# Designing a minibinder for a single-stranded DNA-binding protein

The target is a single-stranded DNA-binding protein from the Terrabacteria group.

Target sequence: MLNKVILIGRLTRDPDYRSTPSNVSVCTFTLAVDRNFTNQQGEREADFIPIVTWRNLADTCHRYLSKGRLVAVSGRLQTRSYEGNDGQKRYVTEVVADEVRFLERSTTSTQGEGFPHNPAGSSPAPGFEPIDEEDDELPF

Starting binder sequence: SYSPEEIREAQYYFNLFIQKYNERMEEEGIEEISEALVEAALDKLFEAMENGELNEAAVDKALDELFAAQ

The predicted pose of the binder on its target:
């Protein structure tokens, strides 16, 4: 059976990046993935899925992702365990990413004012310096 | 650029792709297809998503091409 998961969602916060003692890059973030139904109050709930990226993908994610960005992650489900404060064994399920695709190419860039921008900007919108979010990325 | 509804719909079709992939692997007795071929099929589905053409027919086409190439 294929152990492949494909998730489309937005980052809940900026990614966390670090190196292991063996000097391997790791970058983690959480995706909010909407469920297909609404609750009794008419609200749509989300699942919060931890994503782990390694090596070159980790460096790319650290450089280019930030809170709110829309991505597609393809990867594999894995479980790891740890000991909770009460001495009980706990399990965490996470997705180890094989690829991360950035789905918003907005484009125009960021900085509102002069020429097309990314959607308000952001890294890794090279958009020019940190323009403007409303689209004023260069000195005007 | 994608609405929440479009994102959820896309998620449905990617899940359908995985479901049908596993069914076809079992039916054909194939043990493994290379990760590169699977990712190429996913690239076609993401292109369809960008063009507003992601639907069950796009899923079936990507699967047919994948299994023909393996």

All structures and effects described here are model predictions, untested by experiment.

## The first helix and its surroundings

What do the binder mutations Y2S and I18V do, given that Y2 rests against target L70 and I18 against target K4 and I6?

They are predicted to weaken binding. S2 only grazes target R10 and L70, while V18 keeps I6 but loses K4. Both side chains are smaller and probably bury less surface. The starting design remains the reference, the best design so far, on which each candidate is built.

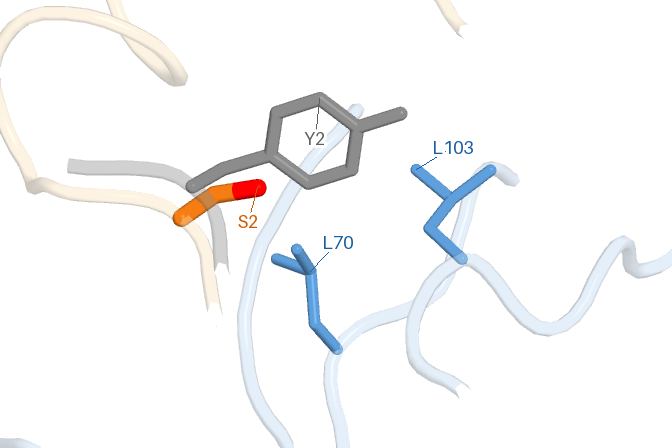
Y2S near target L70 and L103, with the old side chain gray, the new one orange and target residues blue. In every panel, a dashed line is a polar contact in that particular model; the text goes by what most predictions agree on, which may be fewer bonds.

Binder Q11 hydrogen-bonds to the backbone of target I6 and I8, and E35 lies near the like-charged target D98. How does a candidate with Q11E and E35W fare?

The modelled interface deteriorates sharply, and the binder can no longer be placed reliably. Glutamate lacks glutamine's ability to donate a hydrogen bond to a backbone carbonyl, a plausible cause, though the bulky tryptophan may contribute.

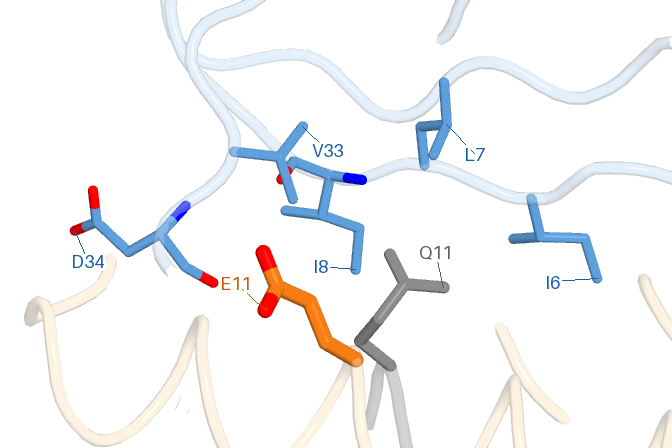
Q11E with target I6, L7, I8, V33 and D34.

## The ends of the helices

Neither E50 nor N51, on the binder's second helix, touches the target consistently. What follows from E50Y and N51R?

The pair is predicted to strengthen binding, and this candidate becomes the reference. Neither new residue makes a steady contact, so the cause is unclear. Elsewhere, binder E39 gains a hydrogen bond involving backbone with target R101, and D43 is no longer close to the like-charged target E99.

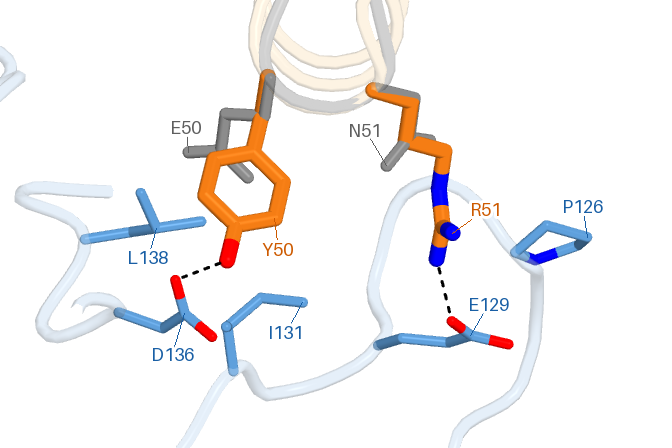
E50Y and N51R, with the old binder laid onto the new pose, and target P126, E129, I131, D136 and L138.

How does the interface respond to Y2F and Y21T, which replace tyrosines lying against target L70 and L2, respectively?

It improves in the model, and both mutations are carried forward. F2 brushes target L70 and L103, and T21 hardly reaches L2. However, binder V38 now meets L2, while N22 contacts target M1 and hydrogen-bonds to the L2 backbone. The smaller threonine may let the target's N-terminus settle closer, although the two mutations cannot be separated.

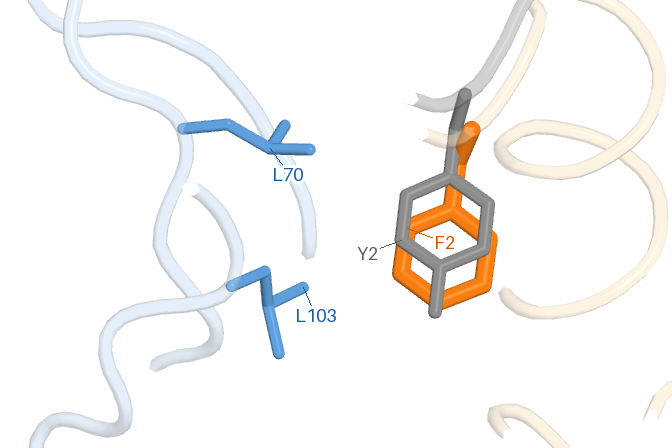
Y2F beside target L70 and L103.

## The target's strands and nearby loops

Binder L42 sits against target I6, whereas A62, in the third helix, has no regular partner. What is the effect of L42F with A62V?

Predicted binding is essentially unchanged, so the reference stays. F42 reaches target K4 and S74 as well as I6, and V62 remains out of contact. Binder I18 loses K4, so the ring may be trading one contact for another.

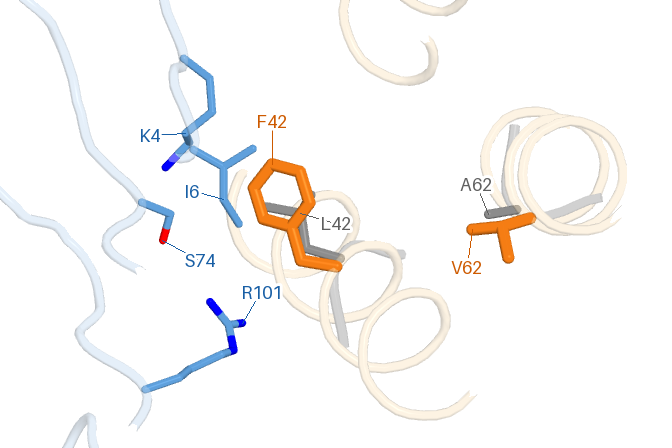
L42F and A62V, with target K4, I6, S74 and R101.

In the reference, M25 grazes target L2, and E35 forms a salt bridge with target R76 while lying near D98. What happens with M25Y and E35I?

The modelled interface deteriorates. Y25 finds no stable partner, and I35 only skims target L2 and K4. Removing the charge sacrifices the salt bridge, which may be worth more than the relief from D98.

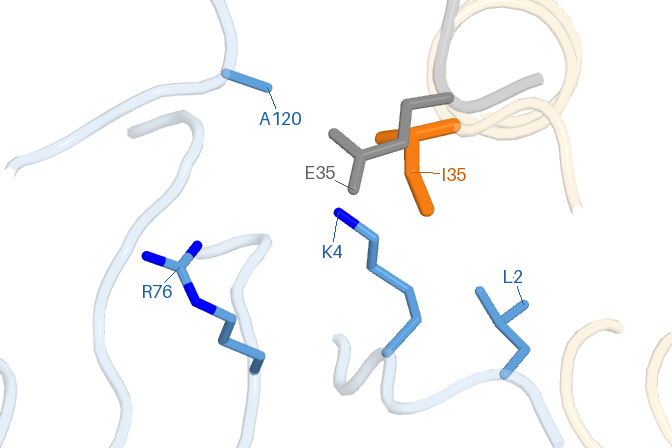
E35I with target L2, K4, R76 and A120.

Q11 bonds to the backbone of target I6 and I8, and M49 lightly touches target I8 and L103. Where do Q11V and M49L lead?

Weaker binding is predicted. V11 leans on I8 but cannot hydrogen-bond through its side chain, and L49 falls out of contact. Binder R8 also loses its salt bridge to target D34. Like the earlier glutamate, the valine suggests that this position needs an amide to pair with the target backbone.

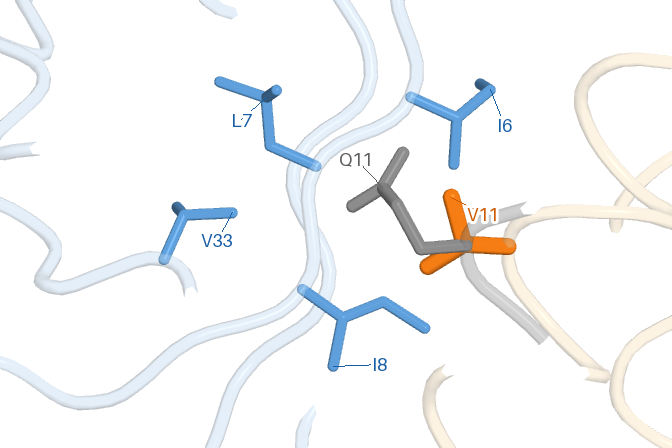
Q11V with target I6, L7, I8 and V33.

Binder R8 lies against target D34 and R44, forming a salt bridge with the former despite sharing the latter's charge. N22 contacts target M1 and L2 and bonds to the L2 backbone. What do R8Q and N22V bring?

They are predicted to weaken binding greatly. Q8 hydrogen-bonds to R44 but gives up D34, and V22 retains only a faint touch on L2. A new backbone hydrogen bond between binder E31 and target M1 apparently cannot offset losing both polar anchors.

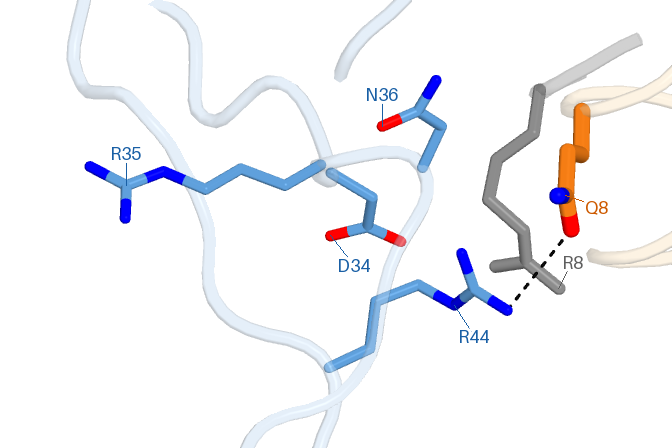
R8Q with target D34, R35, N36 and R44.

What about R8Y with L42W, replacing the arginine paired with target D34 and the leucine on target I6?

Here the modelled interface deteriorates severely. Y8 moves to target R35 and N36, without a salt bridge. W42 touches target K4 and S74 instead of I6, and binder E39 loses its bonds to both K4 and S74. The lost charge and crowding by tryptophan are both plausible causes.

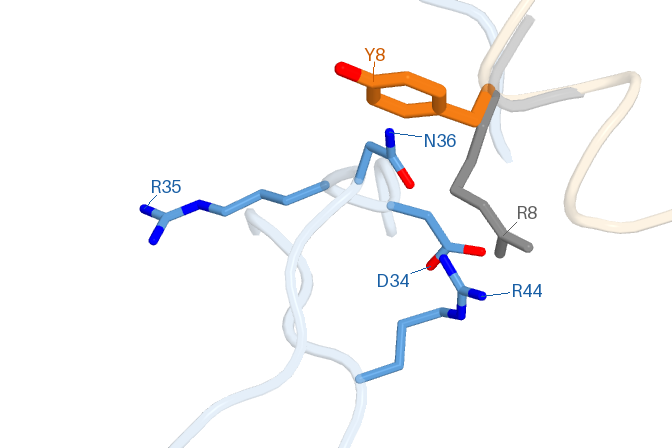
R8Y with target D34, R35, N36 and R44.

Binder I7 nestles against target I8 and L70, and A10 just reaches I8. How do I7L and A10L compare with the reference?

This candidate is expected to bind more weakly. L7 keeps L70 but loses I8, and L10 makes no more contact than alanine did. Isoleucine's branching may suit this hydrophobic patch better than leucine's.

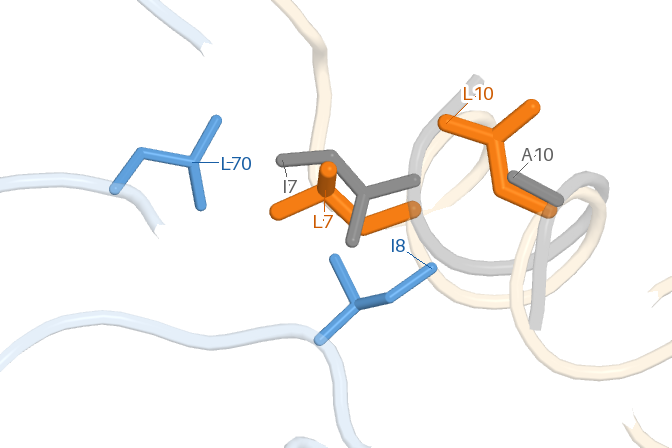
I7L and A10L, with the old binder laid onto the new pose, near target I8 and L70.

## The second helix

L42 covers target I6, and in the current reference Y50 rests on target L103. What results from L42Y and Y50E?

A large loss of binding is predicted. E50 leaves L103, and although Y42 touches target K4 and I6, binder I18 loses K4 and E39 loses its hydrogen bond to target S74. Since phenylalanine was tolerated at 42, ring size alone seems an unlikely cause; the added hydroxyl or the loss of Y50 could be responsible.

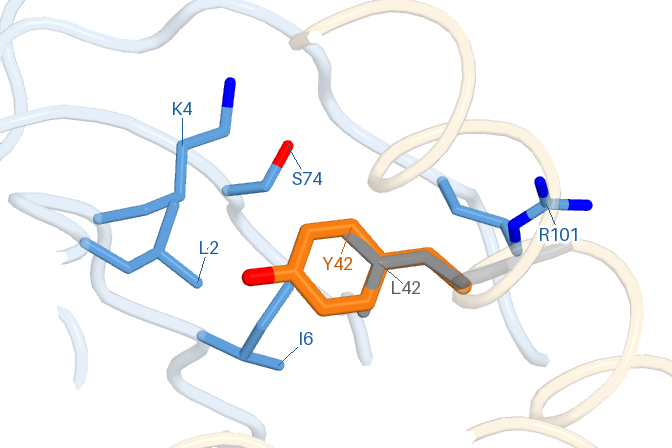
L42Y with target L2, K4, I6, S74 and R101.

Binder F2 brushes target L70 and L103. E39 forms salt bridges with target K4 and R101 and a hydrogen bond with S74, close to the acidic D98 and E99. What comes of F2W and E39S?

The modelled interface holds about level, and the reference is kept. W2 sits more firmly on L103, while S39 trades the glutamate's contacts for a hydrogen bond to E99. Less repulsion, or the tryptophan's packing, may balance the lost salt bridges.

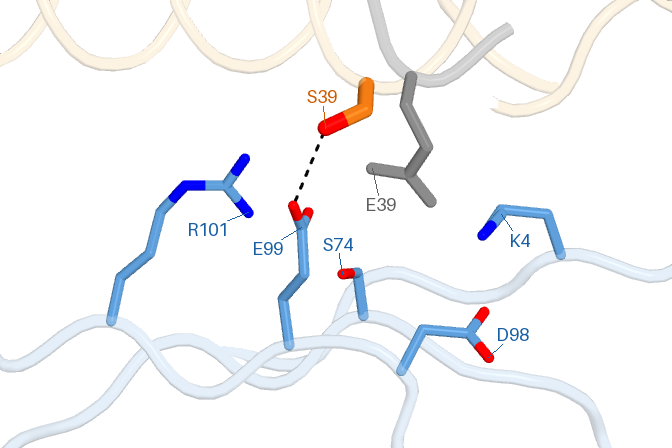
E39S with target K4, S74, D98, E99 and R101.

And what of E39D with L42I, changing that same glutamate among the target's mixed charges and the leucine over target I6?

Together they are predicted to strengthen binding, giving a new reference. D39 keeps the K4 salt bridge and stays near D98, but no longer reaches R101, S74 or E99. I42 contacts both K4 and I6, while binder F46 gains target I6 and M49 settles on target I8. Closer hydrophobic packing and less repulsion are likely reasons, though neither mutation is tested alone.

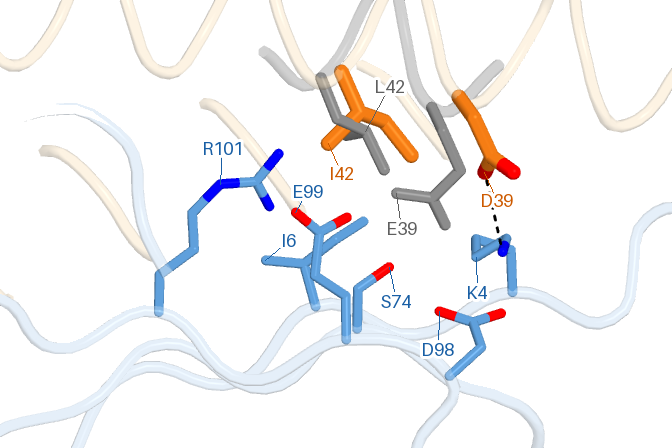
E39D and L42I, with target K4, I6, S74, D98, E99 and R101.

## Around target I6

Binder F2 now lies on target L103, and F14 spans target I6 and I8. What is the outcome of F2S and F14Q?

The modelled interface deteriorates markedly. S2 loses contact and Q14 keeps only I6. Binder I18, M49 and Y50 lose hydrophobic contacts too, although N15 gains a bond to the I6 backbone. Replacing both rings with polar groups probably loosens the whole nonpolar face.

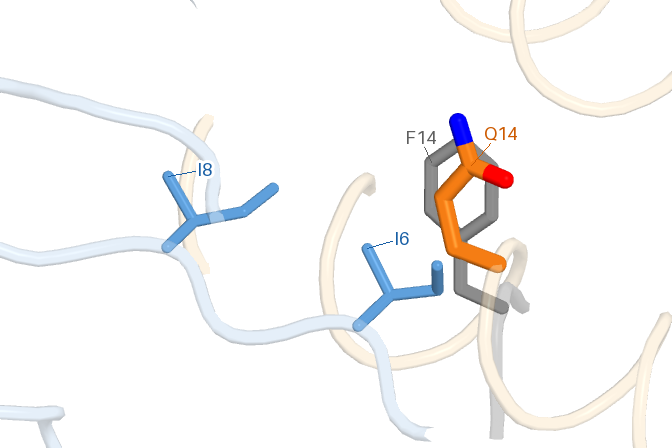
F14Q beside target I6 and I8.

Binder I18 and I42 both press against target K4 and I6. What changes with I18W and I42M?

Binding is predicted to be far weaker. W18 spreads over target L2, K4, V5 and I6, but M42 retains only I6. Binder V38 loses L2, and D39 loses its salt bridge to K4. The tryptophan may win its contacts by displacing useful neighbours.

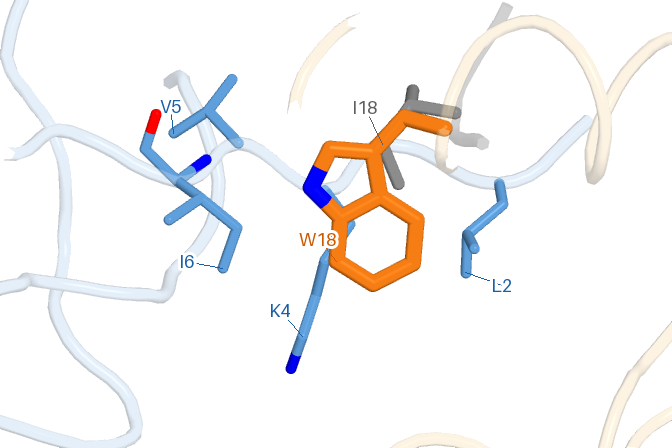
I18W with target L2, K4, V5 and I6.

E31, in a binder loop, grazes target M1, and F46 lies across target I6, A72 and R101. How does the candidate with E31Y and F46D do?

Its modelled interface deteriorates substantially. Y31 still only grazes M1. D46 forms a salt bridge with R101 but abandons I6 and A72, suggesting that an exposed ion pair cannot replace the ring's hydrophobic cover.

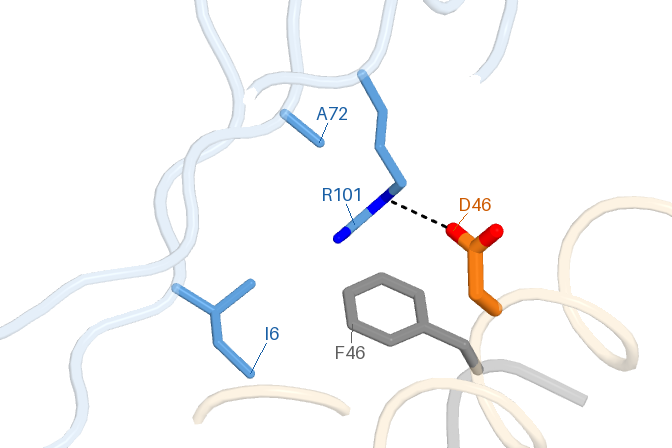
F46D with target I6, A72 and R101.

## What the target asks of a binder

The best design carries Y2F, Y21T, E39D, L42I, E50Y and N51R. It has a confidently modelled interface and is predicted to bind much more strongly than the starting design.

Final binder sequence: SFSPEEIREAQYYFNLFIQKTNERMEEEGIEEISEALVDAAIDKLFEAMYRGELNEAAVDKALDELFAAQ

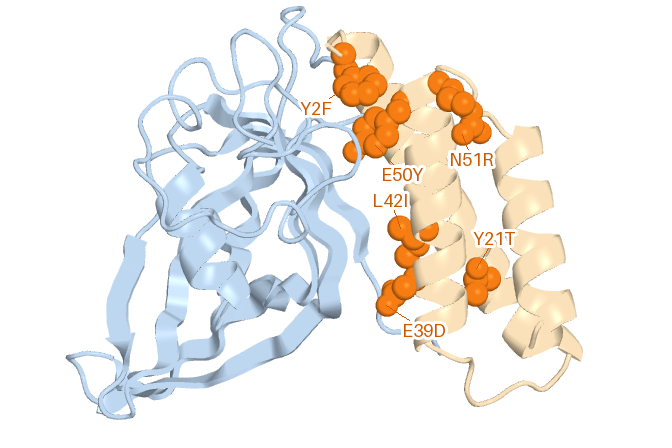
The final complex, with the target pale blue, the binder pale orange and side chains that differ from the start as orange spheres.

The predictions favor a close-fitting hydrophobic face over target I6, I8, L70 and A72, made of isoleucines at binder positions 7, 18 and 42, phenylalanines at 14 and 46, and methionine at 49. Aromatic residues at 2 and 50 cover target L103, and a small residue at 21 may leave room for V38 against target L2.

Around that face, they favor the amides Q11 and N22 for bonding to the target backbone, R8 for target D34, and E35 for target R76. The short acid D39 pairs with target K4, though a salt bridge there appears less essential.

Because mutations were made in pairs, individual effects remain inferences. Still, the predictions argue against removing the amides or R8, making the hydrophobic face polar, or crowding target K4 and I6 with tryptophan at 18 or 42.